Mutations in a minibinder against a winged helix-turn-helix regulator

The target is a winged helix-turn-helix transcriptional regulator from Ideonella dechloratans.

Target sequence: MPASPSPIDPDELGAALGELRGLLGRLQRRLRSQSELRQFNTAQVAVFHHLIRHEDATVAELAQVEHMRPQSMGAVVASLQALGLVQGRPDPGDGRKVLLSLTAAGRRAVHDSRASRDDWLLAAVSRLCSPQEQALLVQAVPLLARLADAED

Starting binder sequence: KKPITKDEFMKKFKEFYEKAKKEGKEFKSFQEAINQFFNNLDFDEVFPGFDDDDDDDDDDFDEGFLAFYSMLQEALEPMEDLFEALNR

Co-folded model of the target and the binder:
């Protein structure tokens, strides 16, 4: 039944947003369980995502972006190096530093994870949601993006 | 504090494996053992912390990390050999 939107009762909106917060957490955990990266902790995954987007970084740069102390990020990078997923080369601007990038194995792990996760989500939505509900999900994406990008 | 040597690092890995075995843990692969080793490792013992209240801390950390990166790179094959020997 189409209707002109009316202002939603603030109490009703607040309750819905409270439920949404919980559901986002549950959905994120469900998506993570479908990922080939599930054996990795949050910081390790963040490094993967950064190096996919930016190709290389020093440990200090990774620490800054992730709001971690350099010592803590060093531990994360060392673990990924030992697993053969991250490699280093001399920084052309300062050969005393190492620039870190994903190995071929690291790139494959990220690509395989994205494919598995995206396949599951598409299949779930196709099975569980009507075409009208799918359209609502598509419309919700930019709203969620706005919230995710909001400044403090 | 001095950065850990390769021999000292290898000893920490051996001690980790032996403790895990006493606790009844099993590892299906070297990669699984490595991931758990680093999750349980006190990184300050292998790479002593830097004072991070100085503007030059970022450059100093990255220079110190190069030495650790190089030591770890040299240690990986011996660590895998040790794992295979102990995991039999």
């Amino acid at each position: 039944m189409p209707a002109s939107p009316s202002p939603i009762d603030p109490d009703e909106l607040g309750a819905a947003l409270g439920e949404l917060r919980g559901l986002l957490g549950r959905l994120q955990r469900r998506l993570r369980s479908q990922s080939e990266l599930r054996q990795f902790n949050t910081a390790q995954v963040a490094v993967f995502h950064h190096l996919i987007r930016h190709e290389d970084a020093t440990v200090a740069e990774l620490a800054q972006v992730e709001h971690m102390r350099p010592q803590s990020m060093g531990a994360v990078v060392a673990s990924l190096q030992a697993l053969g997923l991250v490699q280093g080369r001399p920084d052309p601007g300062d050969g005393r530093k190492v620039l870190l990038s994903l190995t071929a194995a690291g790139r494959r792990a990220v690509h395989d994870s994205r494919a598995s996760r995206d396949d599951w989500l598409l299949a779930a939505v196709s099975r569980l949601c009507s075409p009208q509900e799918q359209a609502l999900l598509v419309q919700a994406v930019p709203l969620l993006a706005r919230l995710a990008d909001a400044e403090d | 504090k001095k950065p850990i040597t390769k021999d000292e690092f290898m000893k920490k890995f051996k001690e980790f494996y032996e403790k895990a075995k006493k606790e009844g843990k099993e590892f299906k692969s070297f990669q699984e053992a490595i991931n758990q080793f680093f999750n349980n490792l006190d990184f300050d013992e292998v790479f002593p912390g830097f004072d991070d209240d100085d503007d030059d801390d970022d450059d100093d950390f990255d220079e110190g990390f190069l030495a650790f990166y190089s030591m770890l790179q040299e240690a990986l094959e011996p660590m895998e050999d040790l794992f295979e020997a102990l995991n039999r």

All structures and binding effects described here are computed predictions, not measurements.

1. F61W/F65Y in the starting binder, the initial template, lowers predicted affinity. Both positions lie in the binder's third helix. Trp61 keeps target Pro70 and Gln71 but loses Val59, while Tyr65 hydrogen-bonds to the target backbone at Gly74 and Ala78 but loses Val98. The new bonds may not repay the lost hydrophobic contact, although neither mutation can be blamed individually.

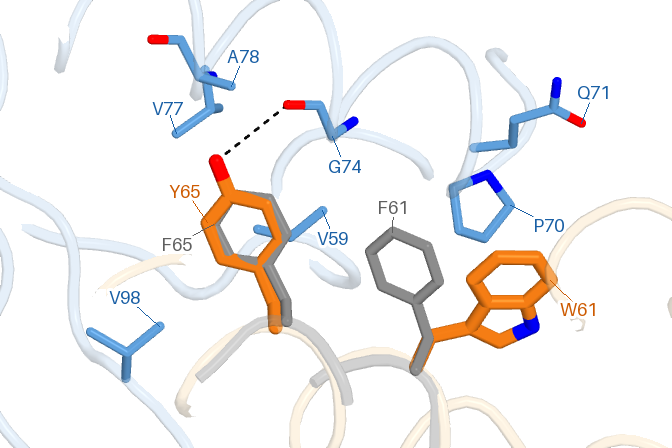
F61W/F65Y beside target Val59, Pro70, Gln71, Gly74, Val77, Ala78 and Val98, with old side chains gray, new ones orange and target residues blue. Each close-up shows one of several predicted models, with close polar atoms joined by dashes; the text follows the consensus of the predictions, so the two can differ.

2. Modeling suggests that, upon D62E, the binder roughly retains its affinity. Asp62, in the third helix, hydrogen-bonds to target Thr58 and the backbone of Val59 and Ala60. The longer glutamate keeps the bonds to Thr58 and Ala60, which appears sufficient. The template keeps Asp62.

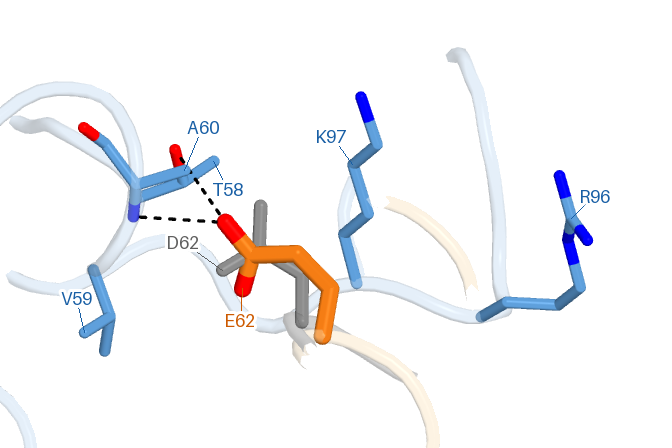
D62E with target Thr58, Val59, Ala60, Arg96 and Lys97.

3. L66I weakens predicted binding. Either side chain touches target Arg96 and Val98, but binder Asp62, one helical turn away, loses its hydrogen bond to target Thr58. Isoleucine branches close to the backbone and suits a helix less well, which may disturb its neighbors. Leu66 stays.

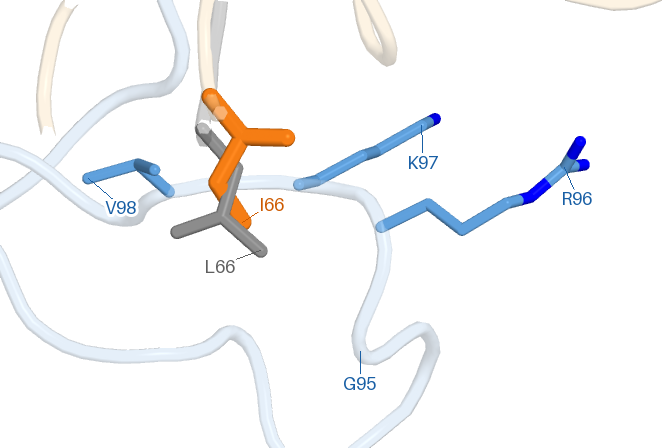
L66I with target Gly95, Arg96, Lys97 and Val98.

4. Against the target, F61Y/Q73S makes for an essentially unchanged binder in the prediction. Tyr61 preserves the ring's contacts with target Val59, Pro70 and Gln71 and adds hydrogen bonds to the latter two. Ser73, further along the helix, bonds to target Gln81 as glutamine does. The added bonds bring no evident benefit in this pairing, and neither mutation is adopted.

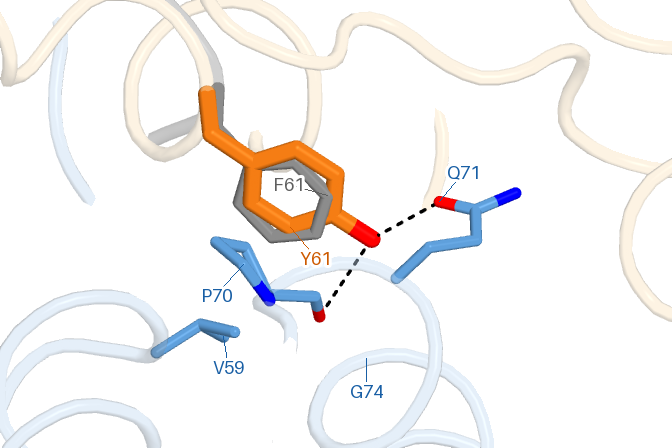
F61Y with target Val59, Pro70, Gln71 and Gly74.

5. For predicted binding, F61K is strongly detrimental. Lys61 touches only target Pro70, giving up Val59 and Gln71, and binder Asp58 loses target Ala60. A flexible, charged chain is probably a poor substitute for a broad ring on this partly nonpolar surface. Phe61 is retained.

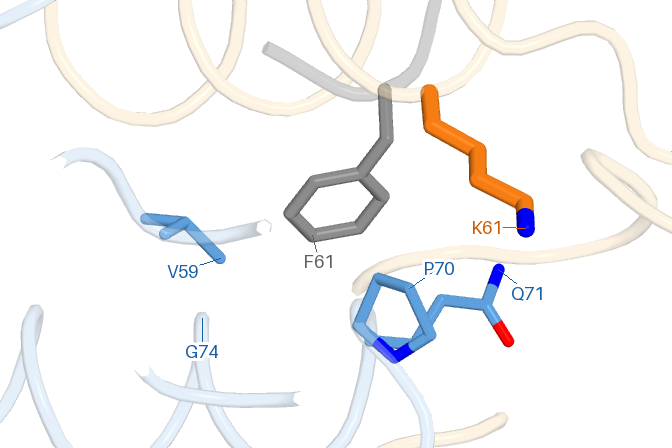
F61K with target Val59, Pro70, Gln71 and Gly74.

6. E63S leaves predicted affinity about the same. Glu63, in the third helix, forms a salt bridge with target Arg96 but also lies near the like-charged target Asp94. Serine removes both the attraction and the repulsion while still touching Arg96, so the effects may cancel. The template is unchanged.

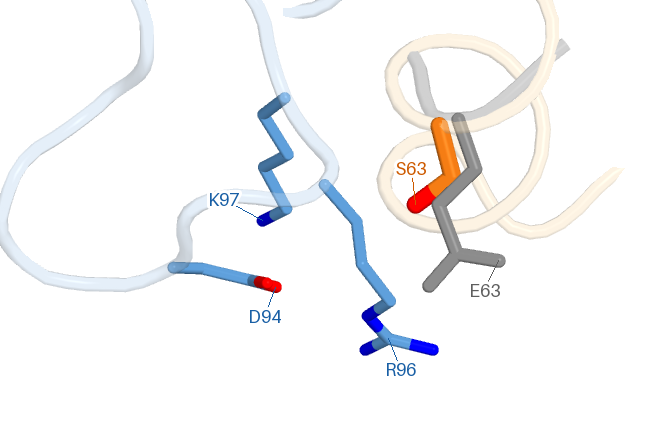
E63S with target Asp94, Arg96 and Lys97.

7. Modeling suggests that, upon F43S, the binder gains affinity. Phe43, in the loop between the second and third helices, covers target Gln71, Gly74, Ala75 and Ala78, whereas serine touches only Gln71. Binder Asp44 trades its hydrogen bond to Gln71 for a salt bridge with target Arg69. Binder Phe47 loses its backbone bond to Gln71 but reaches target Gly74, and binder Phe50 meets Gln71. Removing the ring may let the loop settle more favorably. This variant becomes the template.

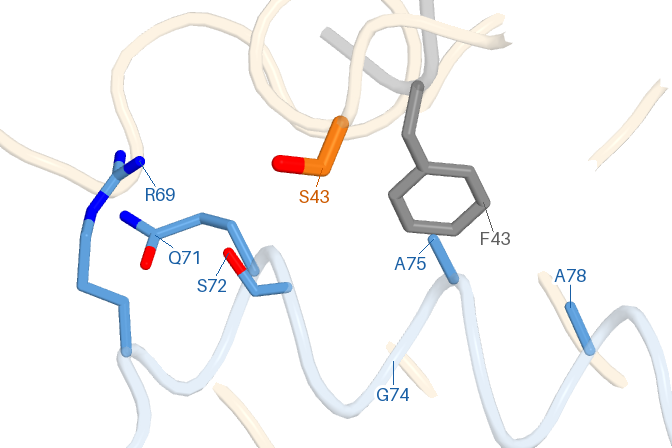
F43S with target Arg69, Gln71, Gly74, Ala75 and Ala78.

8. F65W weakens predicted binding. Tryptophan keeps target Val59, Gly74 and Val77 and adds Ala78 and Val98. However, binder Phe61 loses target Gly74, and binder Asp62 loses target Ala60 and its hydrogen bond to Thr58. The larger ring seems to gain its contacts at the expense of the rest of the helix, and Phe65 stays.

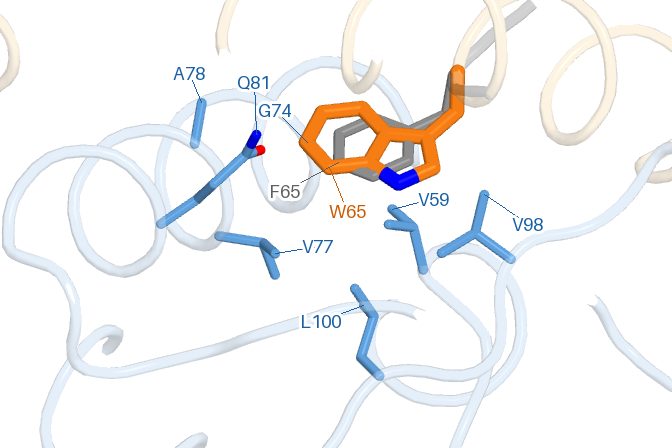
F65W with target Val59, Gly74, Val77, Ala78 and Val98.

9. F47N/Q73N makes for a worse binder in the prediction. In the loop, Asn47 replaces the ring's contacts with target Gln71 and Gly74 by a backbone hydrogen bond to Gln71. Binder Val46 takes up contact with Gly74 and Ala75, but binder Asp51 loses its salt bridge with target Arg69. Asn73 still bonds to target Gln81, so the loop change is the likelier cause, though it is not isolated. Neither mutation is kept.

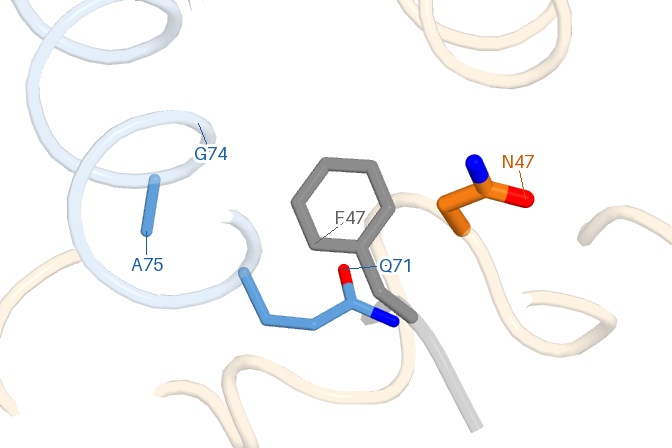
F47N with target Gln71, Gly74 and Ala75.

10. For predicted binding, Y69D is detrimental. Tyr69 extends from the third helix across target Gln81 to Gln87 and Gly88 in a strand, hydrogen-bonding to the Gly88 backbone. Aspartate retains only a bond to Gln81, and binder Gln73 loses its own bond to that residue. The short acid presumably cannot span the gap to the strand. Tyr69 remains.

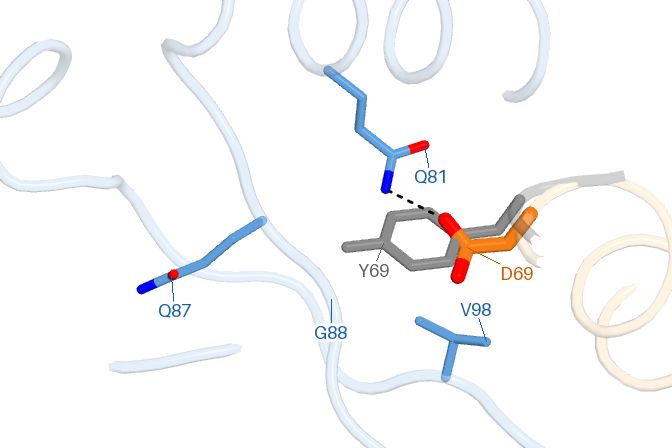
Y69D with target Gln81, Gln87, Gly88 and Val98.

11. Q73E keeps predicted affinity roughly unchanged. Glutamate hydrogen-bonds to target Gln81 as glutamine does, with less surrounding contact. The position appears to tolerate a negative charge without profiting from it. The template keeps Gln73.

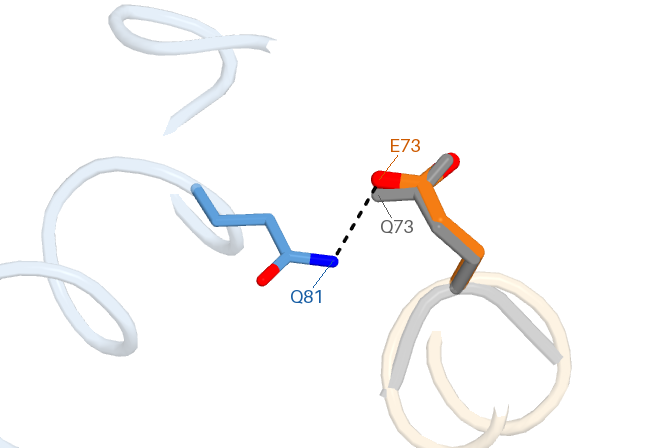
Q73E with target Gln81.

12. Modeling suggests that, upon L66A/Q73E, the binder gains affinity. Ala66 keeps target Val98 and touches Lys97 in place of Arg96, while binder Phe65 now reaches target Leu100. Glu73 maintains the bond to target Gln81. Because Q73E alone is about neutral on the same template, the gain probably stems from L66A. Small and helix-favoring, alanine may seat the helix better than leucine or isoleucine does. Both mutations enter the template.

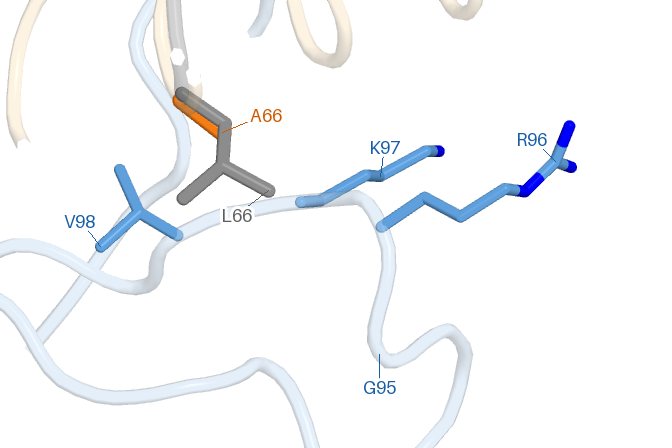
L66A with target Gly95, Arg96, Lys97 and Val98.

13. Y69D, applied to this new template, greatly weakens predicted binding. Here Tyr69 also touches target Leu100, and aspartate again keeps only a bond to Gln81. In addition, binder Phe65 loses target Val98 and Leu100, and binder Leu72 loses Gln81. The tyrosine appears to support the packing of its neighbors as well as its own, and it is retained.

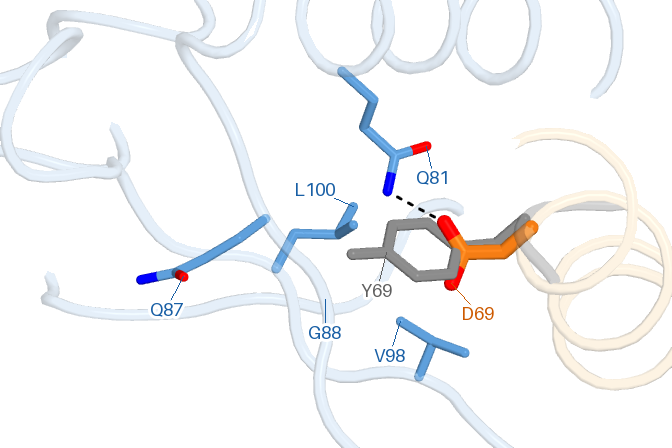
Y69D with target Gln81, Gln87, Gly88, Val98 and Leu100.

14. F38Y makes for a much worse binder in the prediction. Either ring, projecting from the second helix, rests against target Ala78 and Ser79, but binder Ile34 loses target Ala82 in the variant. The added hydroxyl finds no hydrogen-bond partner on the target and may be costly to bury, although the contacts hardly account for so large a drop. Phe38 stays.

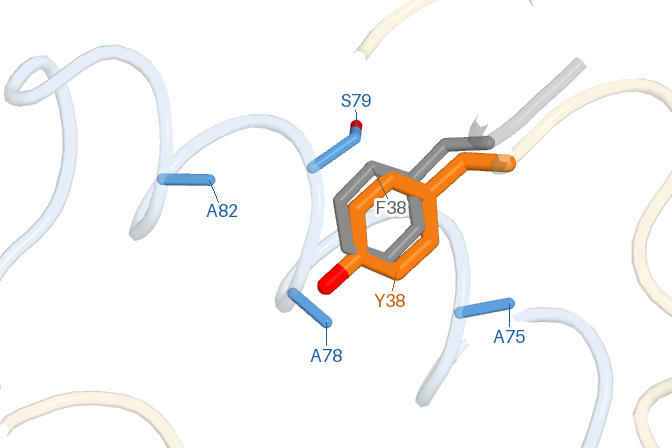
F38Y with target Ala75, Ala78, Ser79 and Ala82.

15. For predicted binding, L76F is detrimental. Leucine and phenylalanine both touch target Ala82 from the third helix, so the contacts do not explain the loss. The rigid ring may simply fit less well. Leu76 is kept.

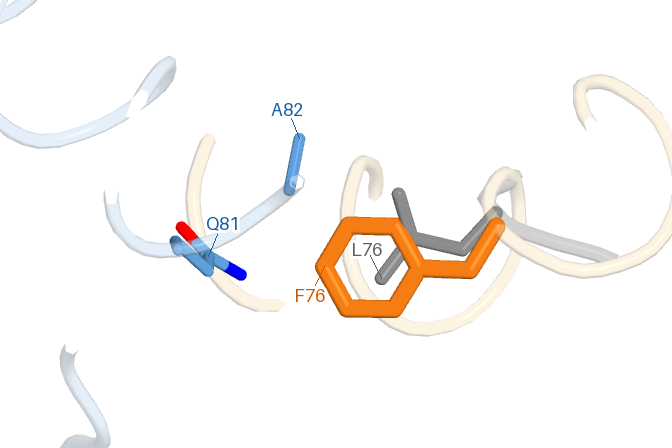
L76F with target Gln81 and Ala82.

16. Q31M sharply lowers predicted affinity. Both side chains lie against target Leu83 from the second helix. Methionine might seem the more natural partner for a leucine, and the unchanged contacts leave the result unexplained. The template keeps Gln31.

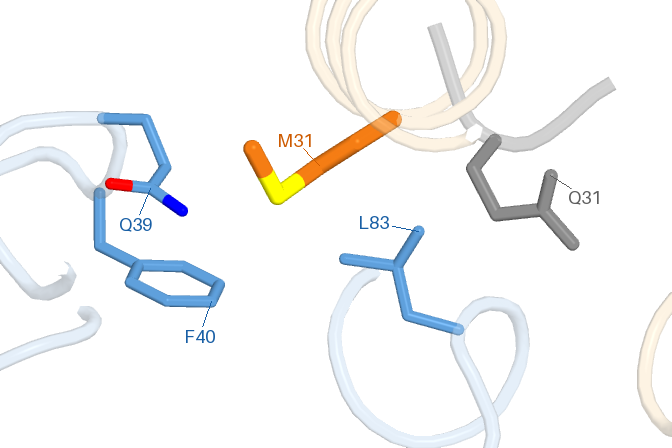
Q31M with target Gln39, Phe40 and Leu83.

The best design is variant 12, which carries F43S/L66A/Q73E. It is predicted to bind far better than the starting binder, and its interface is modeled with confidence.

Final binder sequence: KKPITKDEFMKKFKEFYEKAKKEGKEFKSFQEAINQFFNNLDSDEVFPGFDDDDDDDDDDFDEGFAAFYSMLEEALEPMEDLFEALNR

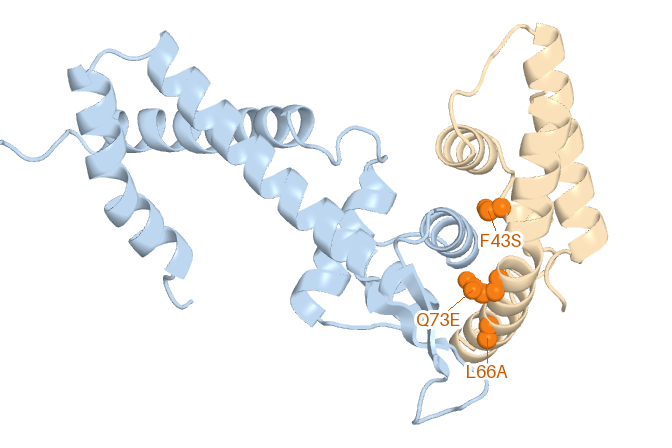
The final complex, with the target pale blue, the binder pale orange and side chains that differ from the start as orange spheres.

The predictions favor a binder whose third helix presents aromatic rings to the target surface running from Val59 and Pro70 to Gly88 and Leu100. Binder position 61 suits phenylalanine, with tyrosine apparently tolerated and lysine strongly disfavored. Position 65 suits phenylalanine over the bulkier tryptophan, and position 69 suits a tyrosine that reaches the target strand, which aspartate fails to do. On the second helix, Phe38 and Gln31 are best left in place, since even modest changes there carry large predicted penalties. Leucine is likewise preferred to phenylalanine at binder position 76.

Small residues are favored at binder positions 43 and 66, serine and alanine respectively, and isoleucine at 66 is to be avoided. Phe47 is probably worth keeping in the loop. Binder acids at 44, 51, 59 and 63 complement target Arg69, Lys97 and Arg96, though the one at 63 is dispensable. Binder position 62 accepts either acid for bonding to target Thr58, and position 73 appears to accept several polar partners for target Gln81. Overall, the predictions favor side chains that fit without displacing their neighbors over those that merely add bulk or hydrogen bonds.